Designing a nanobody against a Bacillota cytoplasmic protein

This site on a cytoplasmic protein from Bacillota poses a mixed chemical problem. A binder must pair with the backbone of an exposed strand, accommodate the aromatic side chains beside it, and cover a loop containing cysteine, glycine and an acidic residue.

Target sequence: MSNKDIDLVKAKEHSAHNRQSLTTEQVCGCFFCQRIFDSKEIAWSDDDDTAMCPYCGIDAVIGESSGLPITKQFLRSMREYWFTESE

Starting nanobody: ELQLVESGGGLVQAGGSLTVSCAASGRTISDYILGWSRQAPGKERELVAVIKEDGTTNYADTVKGRFTISRDNAKNTLYLQMNSLKPEDTAMYYCAAILRGFRYIVYWGQGTQVTVSG

This is the structural model for those sequences.
């Protein structure tokens, strides 16, 4: 995959089953509510290893450990791809 | 298709209380994540409260302890109780519903204006 292109489909893989990748203190972002926050703010489910956003509760969290740019612009691109707005 | 209509906005003095409502039609809301967002002039829209299908809630720090989100699946209605209102809470308040799936589908209402004076 080109360093100039970020595959948004592959990027979403980092928003599931990500407990181990988010154990290191790092910057995280939610691609639904587009807030950027420290991984320490994540409240983990006992039964699940997938992060939920501490601000909106949606399982749309990615962290720097993924190699993805945790920026407002990237989070907006992910939002537009993975969340379909109804008319 | 799901449609959302907000009501209950208005002018209120600082320190006062107001309830805004969101009536849903077209589909039942029981399977949806529901929320309230707000947008003040010159600012980006921000989520203020979310209530999930199982009743679990989340609040923005700026409203925590003052605002309460609730849902009534039997009446197909979402509520936001706003207490201890501040001028900074002045905004257009939008109801949202999110349907989980491969891609999540987001539905928005048209908004109701809340203006806090004083």
């Amino acid at each position: 995959m080109s360093n100039k292109d970020i595959d948004l489909v592959k990027a979403k893989e980092h928003s599931a089953h990500n407990r181990q990748s988010l154990t290191t203190e790092q910057v995280c972002g939610c691609f639904f509510c587009q807030r950027i926050f420290d991984s320490k703010e994540i409240a983990w489910s006992d039964d699940d290893d997938t992060a939920m956003c501490p601000y909106c509760g949606i399982d749309a969290v990615i962290g720097e450990s993924s190699g993805l740019p945790i920026t407002k612009q990237f989070l907006r691109s992910m939002r537009e791809y993975w969340f379909t707005e109804s008319e | 298709e799901l449609q959302l209509v907000e009501s209950g906005g208005g002018l209120v003095q600082a320190g006062g209380s107001l309830t805004v409502s969101c009536a849903a039609s077209g589909r039942t809301i029981s399977d949806y994540i529901l929320g309230w967002s707000r947008q003040a002039p010159g600012k980006e829209r921000e989520l203020v409260a979310v209530i999930k299908e199982d009743g679990t809630t989340n609040y923005a720090d700026t409203v925590k302890g003052r605002f309460t989100i609730s849902r009534d699946n039997a009446k197909n209605t979402l509520y936001l109780q706003m207490n201890s209102l501040k001028p900074e809470d002045t905004a257009m308040y939008y109801c949202a519903a999110i349907l989980r799936g491969f891609r999540y589908i987001v539905y928005w209402g048209q908004g109701t204006q809340v203006t806090v004076s004083g």

All structures here are models, and the effects on binding are computed from them rather than measured. Numbering runs sequentially along each chain and follows no antibody scheme.

At the start, the binder's CDR3 lies along target residues Tyr81 to Ser86, while its CDR2 meets the target loop around Cys56 and Gly57. Each round makes one or more swaps in the parent sequence, the best design so far, and is compared with it.

1. Q: What does N58S/Y104I do to the starting design?

A: Predicted affinity is much lower, and the parent sequence stays. Binder Asn58 rests on target Cys56 and Gly57, while binder Tyr104 hydrogen-bonds to target Asp59 and lies against Phe83. Isoleucine cannot make that side-chain bond, a plausible cost, but the variant has no reliable model to confirm it.

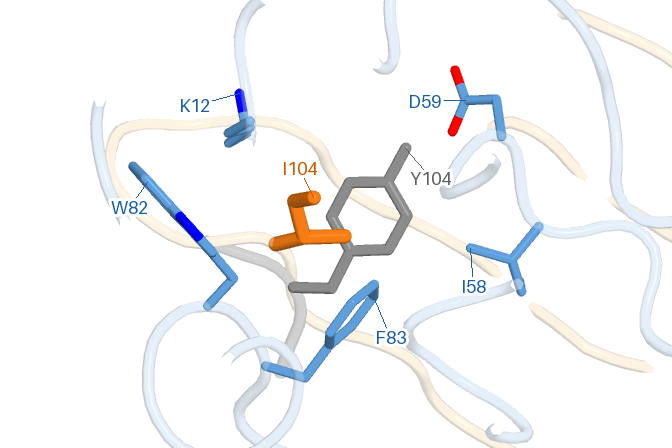
Y104I near target Asp59, Trp82 and Phe83, with the old side chain gray, the new one orange and target residues blue. The close-ups each come from a single predicted structure, whose polar contacts are dashed; only those that persist from model to model count as bonds in the text.

2. Q: How does R103N/Y107W fare?

A: It is predicted to bind far more weakly and is dropped. Binder Arg103 hydrogen-bonds to target Tyr81 and lies along Trp82, and binder Tyr107 touches target Ser86. Asparagine may be too short to replace arginine, although the new contacts are uncertain and the bulkier tryptophan could also contribute.

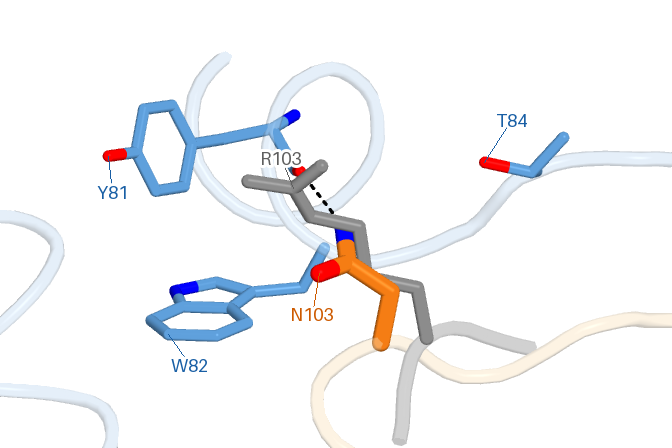
R103N beside target Tyr81, Trp82 and Thr84.

3. Q: What follows from R100N/V106I?

A: The predicted effect is strongly negative, so neither swap is kept. Binder Arg100 forms a salt bridge with target Asp59, which neutral asparagine cannot reproduce. Binder Val106 pairs with the target strand through its backbone, as isoleucine also could. The lost charge is therefore the likelier cause, though this complex cannot be modelled with confidence.

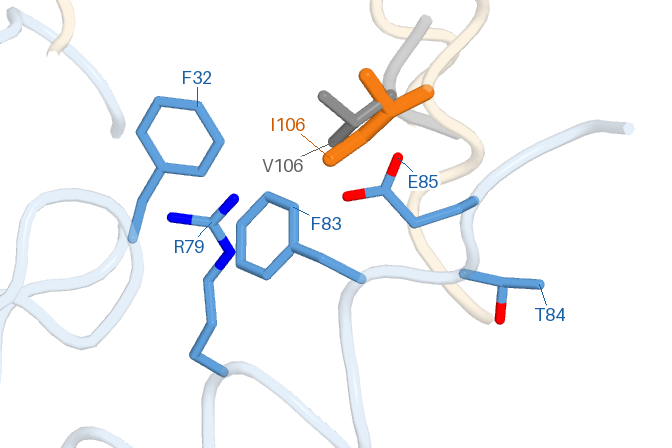
V106I among target Phe32, Phe83 and Glu85.

4. Q: How does I98V/F102L/Y107H compare with the parent sequence?

A: Predicted affinity is lower, and the swaps are discarded. In the parent sequence, these positions touch target Phe32, Trp82 and Ser86, respectively. Each replacement is smaller and may cover less surface, but the variant's placement is too uncertain to tell.

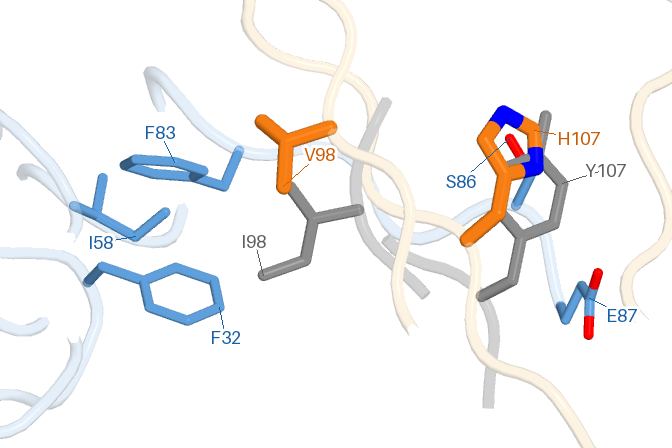
I98V and Y107H with target Phe32, Ile58 and Ser86.

5. Q: What is the effect of K52R/R103K?

A: Predicted affinity is about the same, and the parent sequence stands. Binder Arg52 keeps the hydrogen bond to the backbone of target Gly57. Binder Lys103 loses the bond to the side chain of target Tyr81 but retains the backbone bond and the packing against Tyr81 and Trp82, which may be enough.

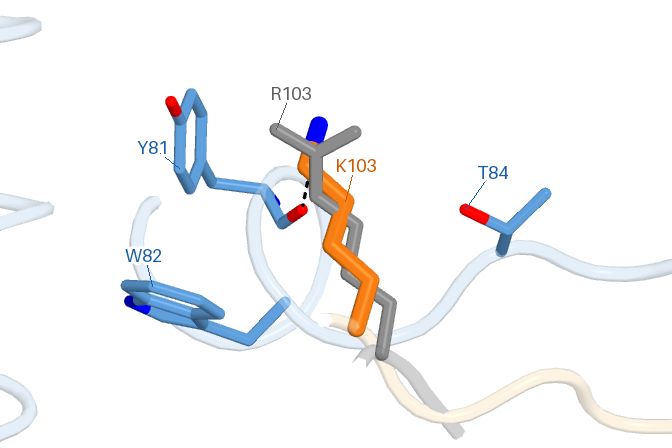
R103K next to target Tyr81, Trp82 and Thr84.

6. Q: What does N58S do alone?

A: It is predicted to weaken binding and is rejected. Where binder Asn58 sits against target Cys56 and Gly57, the shorter serine only grazes the loop from Cys53 to Gly57. This position seems to need enough bulk to reach that surface.

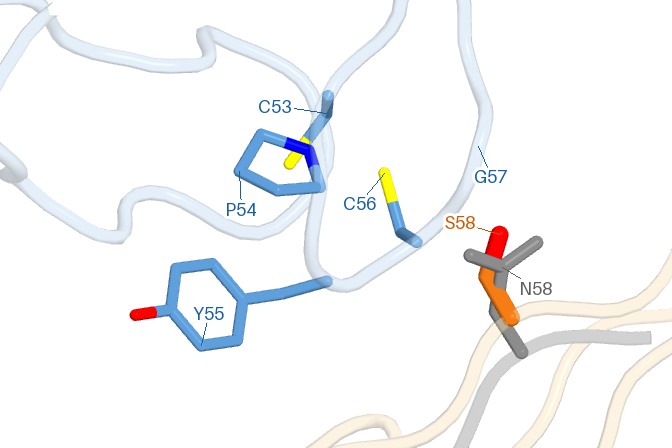
N58S at the target loop from Cys53 to Gly57.

7. Q: What happens with I98W/R103Y/Y104H?

A: Predicted affinity is far lower, leaving the parent sequence in place. Tryptophan may crowd target Phe32, which binder Ile98 touches. Tyrosine may forfeit the bonds from binder Arg103 to target Tyr81, and histidine may not reach target Asp59 as binder Tyr104 does. Without a dependable model, these remain guesses.

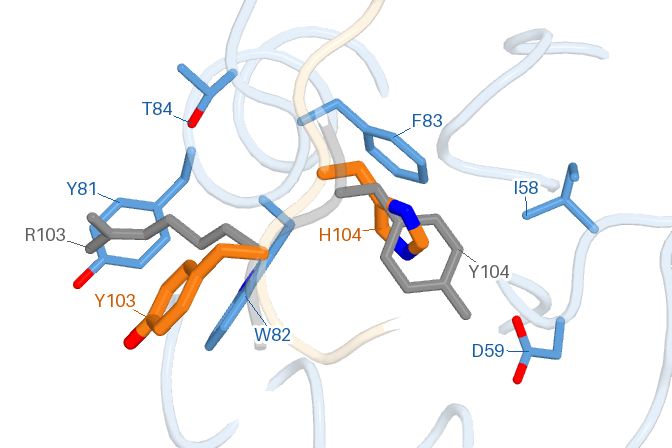
Y104H and R103Y laid onto the earlier design's pose, near target Asp59, Tyr81 and Trp82.

8. Q: How does V50M/R100Y affect binding?

A: The pair is predicted to weaken it greatly and is set aside. Binder Val50, which touches target Cys56, becomes longer, and binder Arg100 loses the charge that pairs with target Asp59. As in round 3, the salt bridge is a suspect, but the swap is not isolated and the new geometry is unresolved.

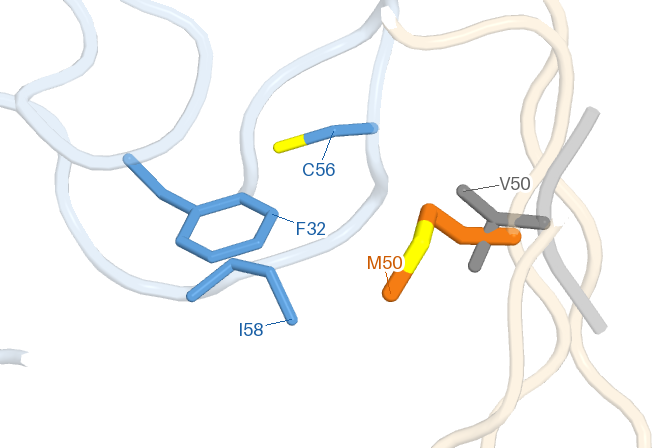
V50M near target Phe32, Cys56 and Ile58.

9. Q: What comes of F102Y?

A: Predicted affinity is higher, and F102Y enters the parent sequence. Both the old and new rings lie against target Trp82. Tyrosine adds a hydroxyl while preserving aromatic packing, but no new contact appears to explain the gain.

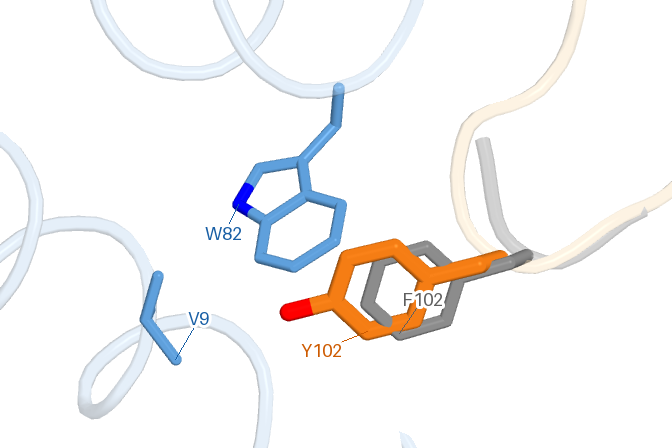
F102Y with target Val9 and Trp82.

10. Q: How does K52R/N58F fare?

A: It is predicted to bind more tightly, and both swaps are carried forward. Binder Arg52 keeps the bond to the backbone of target Gly57 and now reaches Met52. Binder Phe58 covers target Pro54, Cys56 and Gly57, where asparagine met Tyr55, Cys56 and Gly57. Elsewhere, binder Ile98 and Tyr104 gain contact with target Ile58, while binder Leu47 leaves target Phe32. A broad ring plausibly suits the proline and glycine of this loop, though either swap could contribute.

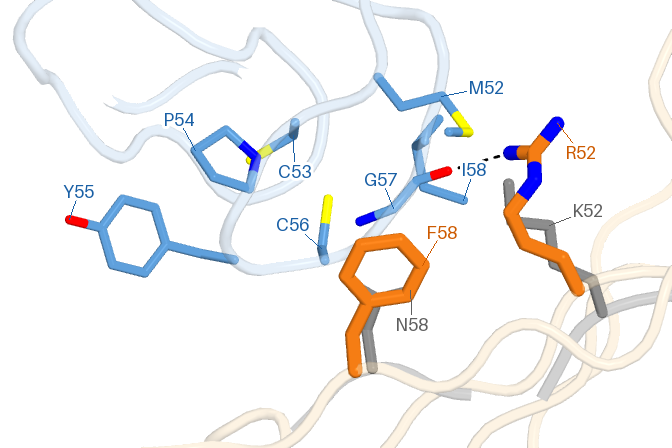
N58F and K52R beside target Met52, Pro54, Cys56 and Gly57.

11. Q: What does F58M/I98V/Y107S change?

A: The predicted effect is negative, so the parent sequence is retained. Binder Met58 lacks the ring's contact with target Cys56, and binder Ser107 scarcely reaches target Ser86. Binder Val98 still meets target Phe32 and Ile58, so thinner packing at the other positions is the more evident explanation.

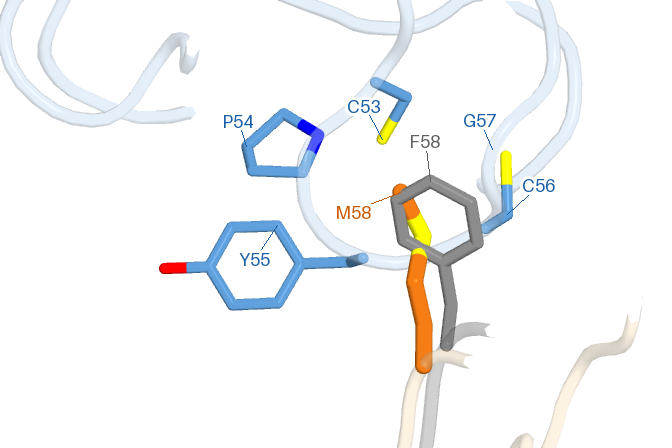
F58M at target Pro54, Tyr55, Cys56 and Gly57.

12. Q: What is the result of V50R/R103Y?

A: Predicted binding is essentially unchanged, and the swaps are not adopted. Binder Arg50 replaces valine's packing against target Cys56 with a hydrogen bond to its backbone, and also touches Ile58. Binder Tyr103 stays against target Tyr81 and Trp82 but loses the hydrogen bond to the Tyr81 backbone. A gain and a loss may cancel, or both may be minor.

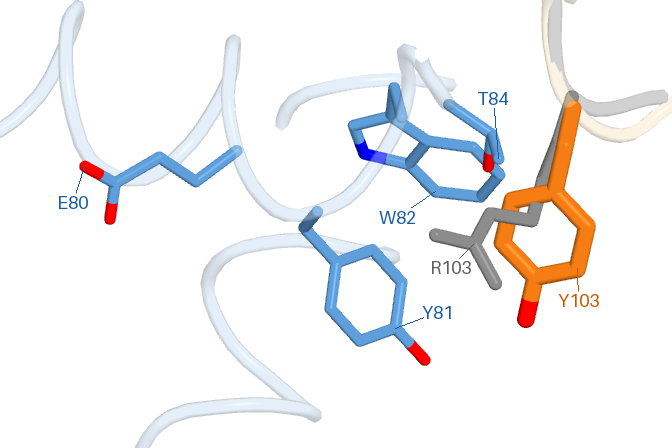
R103Y near target Glu80, Tyr81 and Trp82.

13. Q: How does V50S/R100K/V106Y compare?

A: It is predicted to bind more weakly and is dropped. Binder Ser50 hydrogen-bonds to the backbone of target Cys56, and binder Tyr106 adds packing against target Phe32 and Thr84. Binder Lys100, however, hardly reaches target Asp59. The lost salt bridge may outweigh those additions, suggesting that arginine's reach and shape matter as well as its charge.

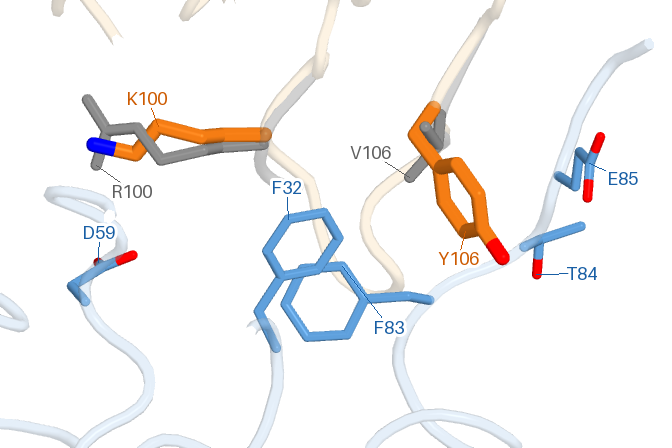
V106Y and R100K with target Phe32, Asp59 and Phe83.

14. Q: What follows from T56I/I105K/V106I?

A: The combination is predicted to strengthen binding and becomes the parent sequence. Binder Ile56 meets target Met52, whereas threonine had no stable contact. Binder Lys105 settles against target Ser86, which isoleucine only brushed. Binder Ile106 keeps its backbone bonds to target Thr84 and Ser86 and extends to Phe32. Added nonpolar packing is a likely reason, and the result hints that V106I was not the main problem in round 3.

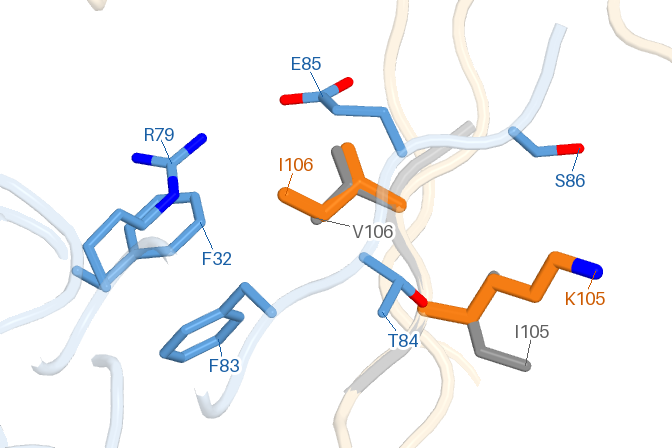
V106I and I105K among target Phe32, Phe83, Thr84 and Ser86.

15. Q: What does K105E do?

A: The predicted effect is roughly neutral, and lysine stays. Binder Glu105 gives up the contact with target Ser86 and only skims Thr84. Tolerance of a charge reversal suggests that this side chain contributes little.

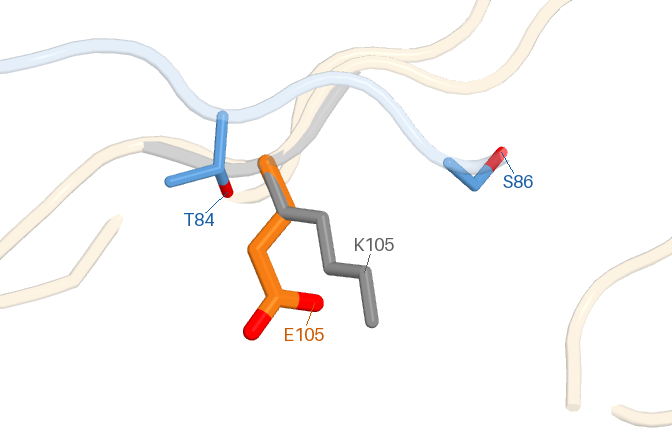
K105E beside target Thr84 and Ser86.

16. Q: What happens with R52Q/K105S?

A: Predicted affinity is lower, so neither swap is kept. Binder Gln52 still bonds to the backbone of target Gly57, but binder positions 52, 56 and 58 all lose contact with target Met52. Binder Ser105 loses its packing against target Ser86, as glutamate did without penalty, so uncovering the methionine is the likelier cause.

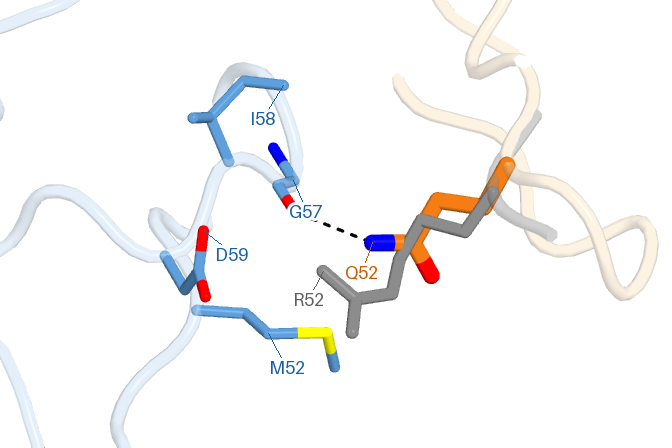
R52Q near target Met52, Gly57 and Ile58.

17. Q: How does K105I fare?

A: Predicted affinity is about level, and the parent sequence keeps lysine. Binder Ile105 rests against target Ser86 much as lysine does. Because this undoes one swap from round 14, that gain appears to come from T56I, V106I or both.

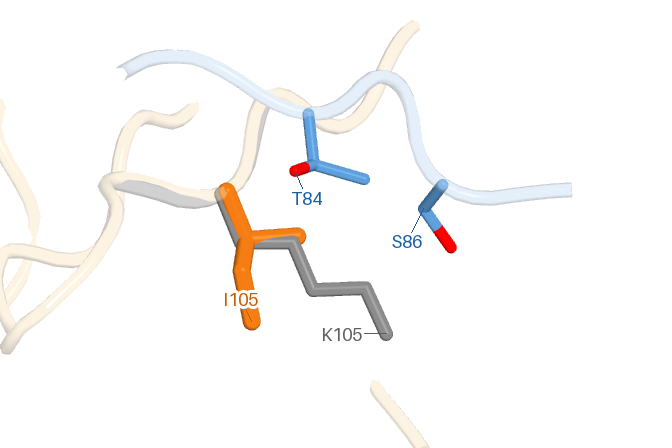
K105I with target Thr84 and Ser86.

18. Q: What is the effect of R52K/F58N/I106V?

A: The variant is predicted to bind far more weakly and is discarded. Binder Lys52 and Ile56 no longer touch target Met52, binder Asn58 covers only target Cys56 and Gly57, and binder Val106 loses target Phe32 and Glu85. The hydrogen bonds at the swapped positions survive, which points to lost packing as the cost.

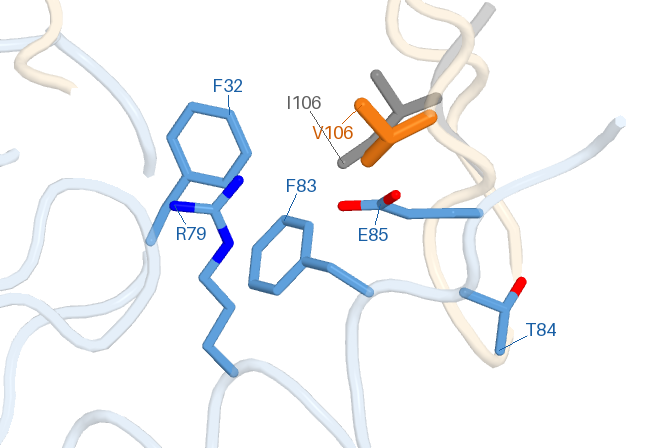
I106V among target Phe32, Phe83 and Glu85.

19. Q: What comes of V50L/Y104R?

A: The predicted effect is strongly negative, and the parent sequence stands. Binder Leu50 touches target Ile58 instead of Cys56. Binder Arg104 keeps the backbone pairing and forms a salt bridge with target Asp59, yet binder Ile56 loses target Met52, binder Phe58 loses target Ala43, and binder Arg103 loses a hydrogen bond to target Tyr81. A new charge pair apparently cannot offset these wider losses, though neither swap can be blamed alone.

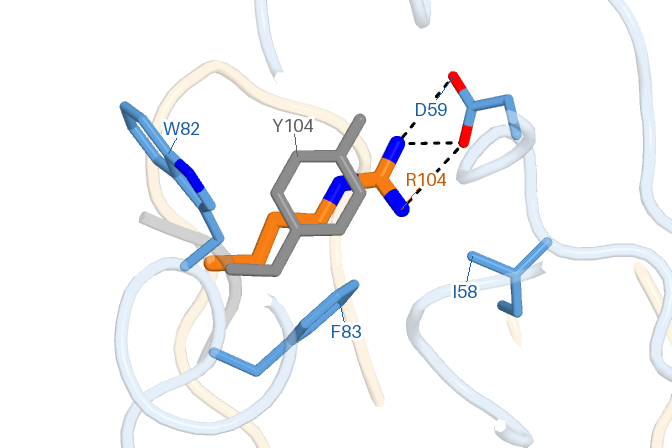
Y104R near target Ile58, Asp59, Trp82 and Phe83.

The best design overall comes from round 14. It carries K52R/T56I/N58F/F102Y/I105K/V106I, its interface is modelled with confidence, and its predicted affinity is much higher than that of the starting nanobody.

Final sequence: ELQLVESGGGLVQAGGSLTVSCAASGRTISDYILGWSRQAPGKERELVAVIREDGITFYADTVKGRFTISRDNAKNTLYLQMNSLKPEDTAMYYCAAILRGYRYKIYWGQGTQVTVSG

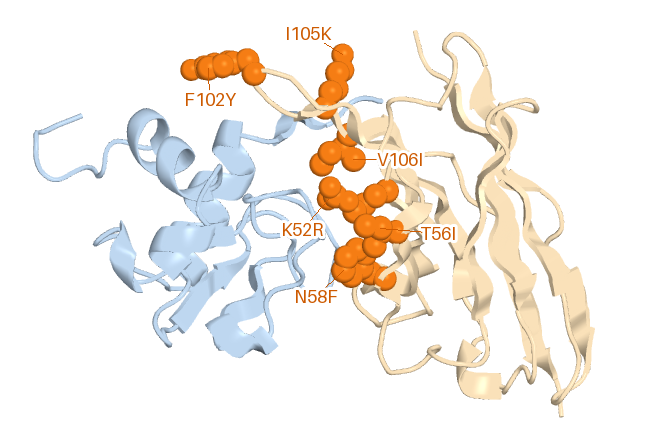
The whole final complex, with the target pale blue, the binder pale orange and side chains that differ from the start as orange spheres.

The predictions favor a binder whose CDR3 backbone, at positions 104 and 106, pairs with target Trp82, Thr84 and Ser86. Around that pairing, they favor binder Arg100 and Tyr104 facing target Asp59, binder Tyr102 against target Trp82, and binder Ile106 reaching target Phe32. In CDR2, they favor broad coverage of the target loop from Met52 to Gly57, supplied together by a long arginine at binder position 52, a nonpolar isoleucine at 56 and an aromatic ring at 58.

Binder position 105 accepts varied chemistry, and 103 appears to tolerate long or aromatic side chains that stay against target Tyr81 and Trp82. The predictions argue against shortening binder residues 52 or 58, and against replacing Arg100 or Tyr104, although the evidence for all but position 58 comes only from combined swaps.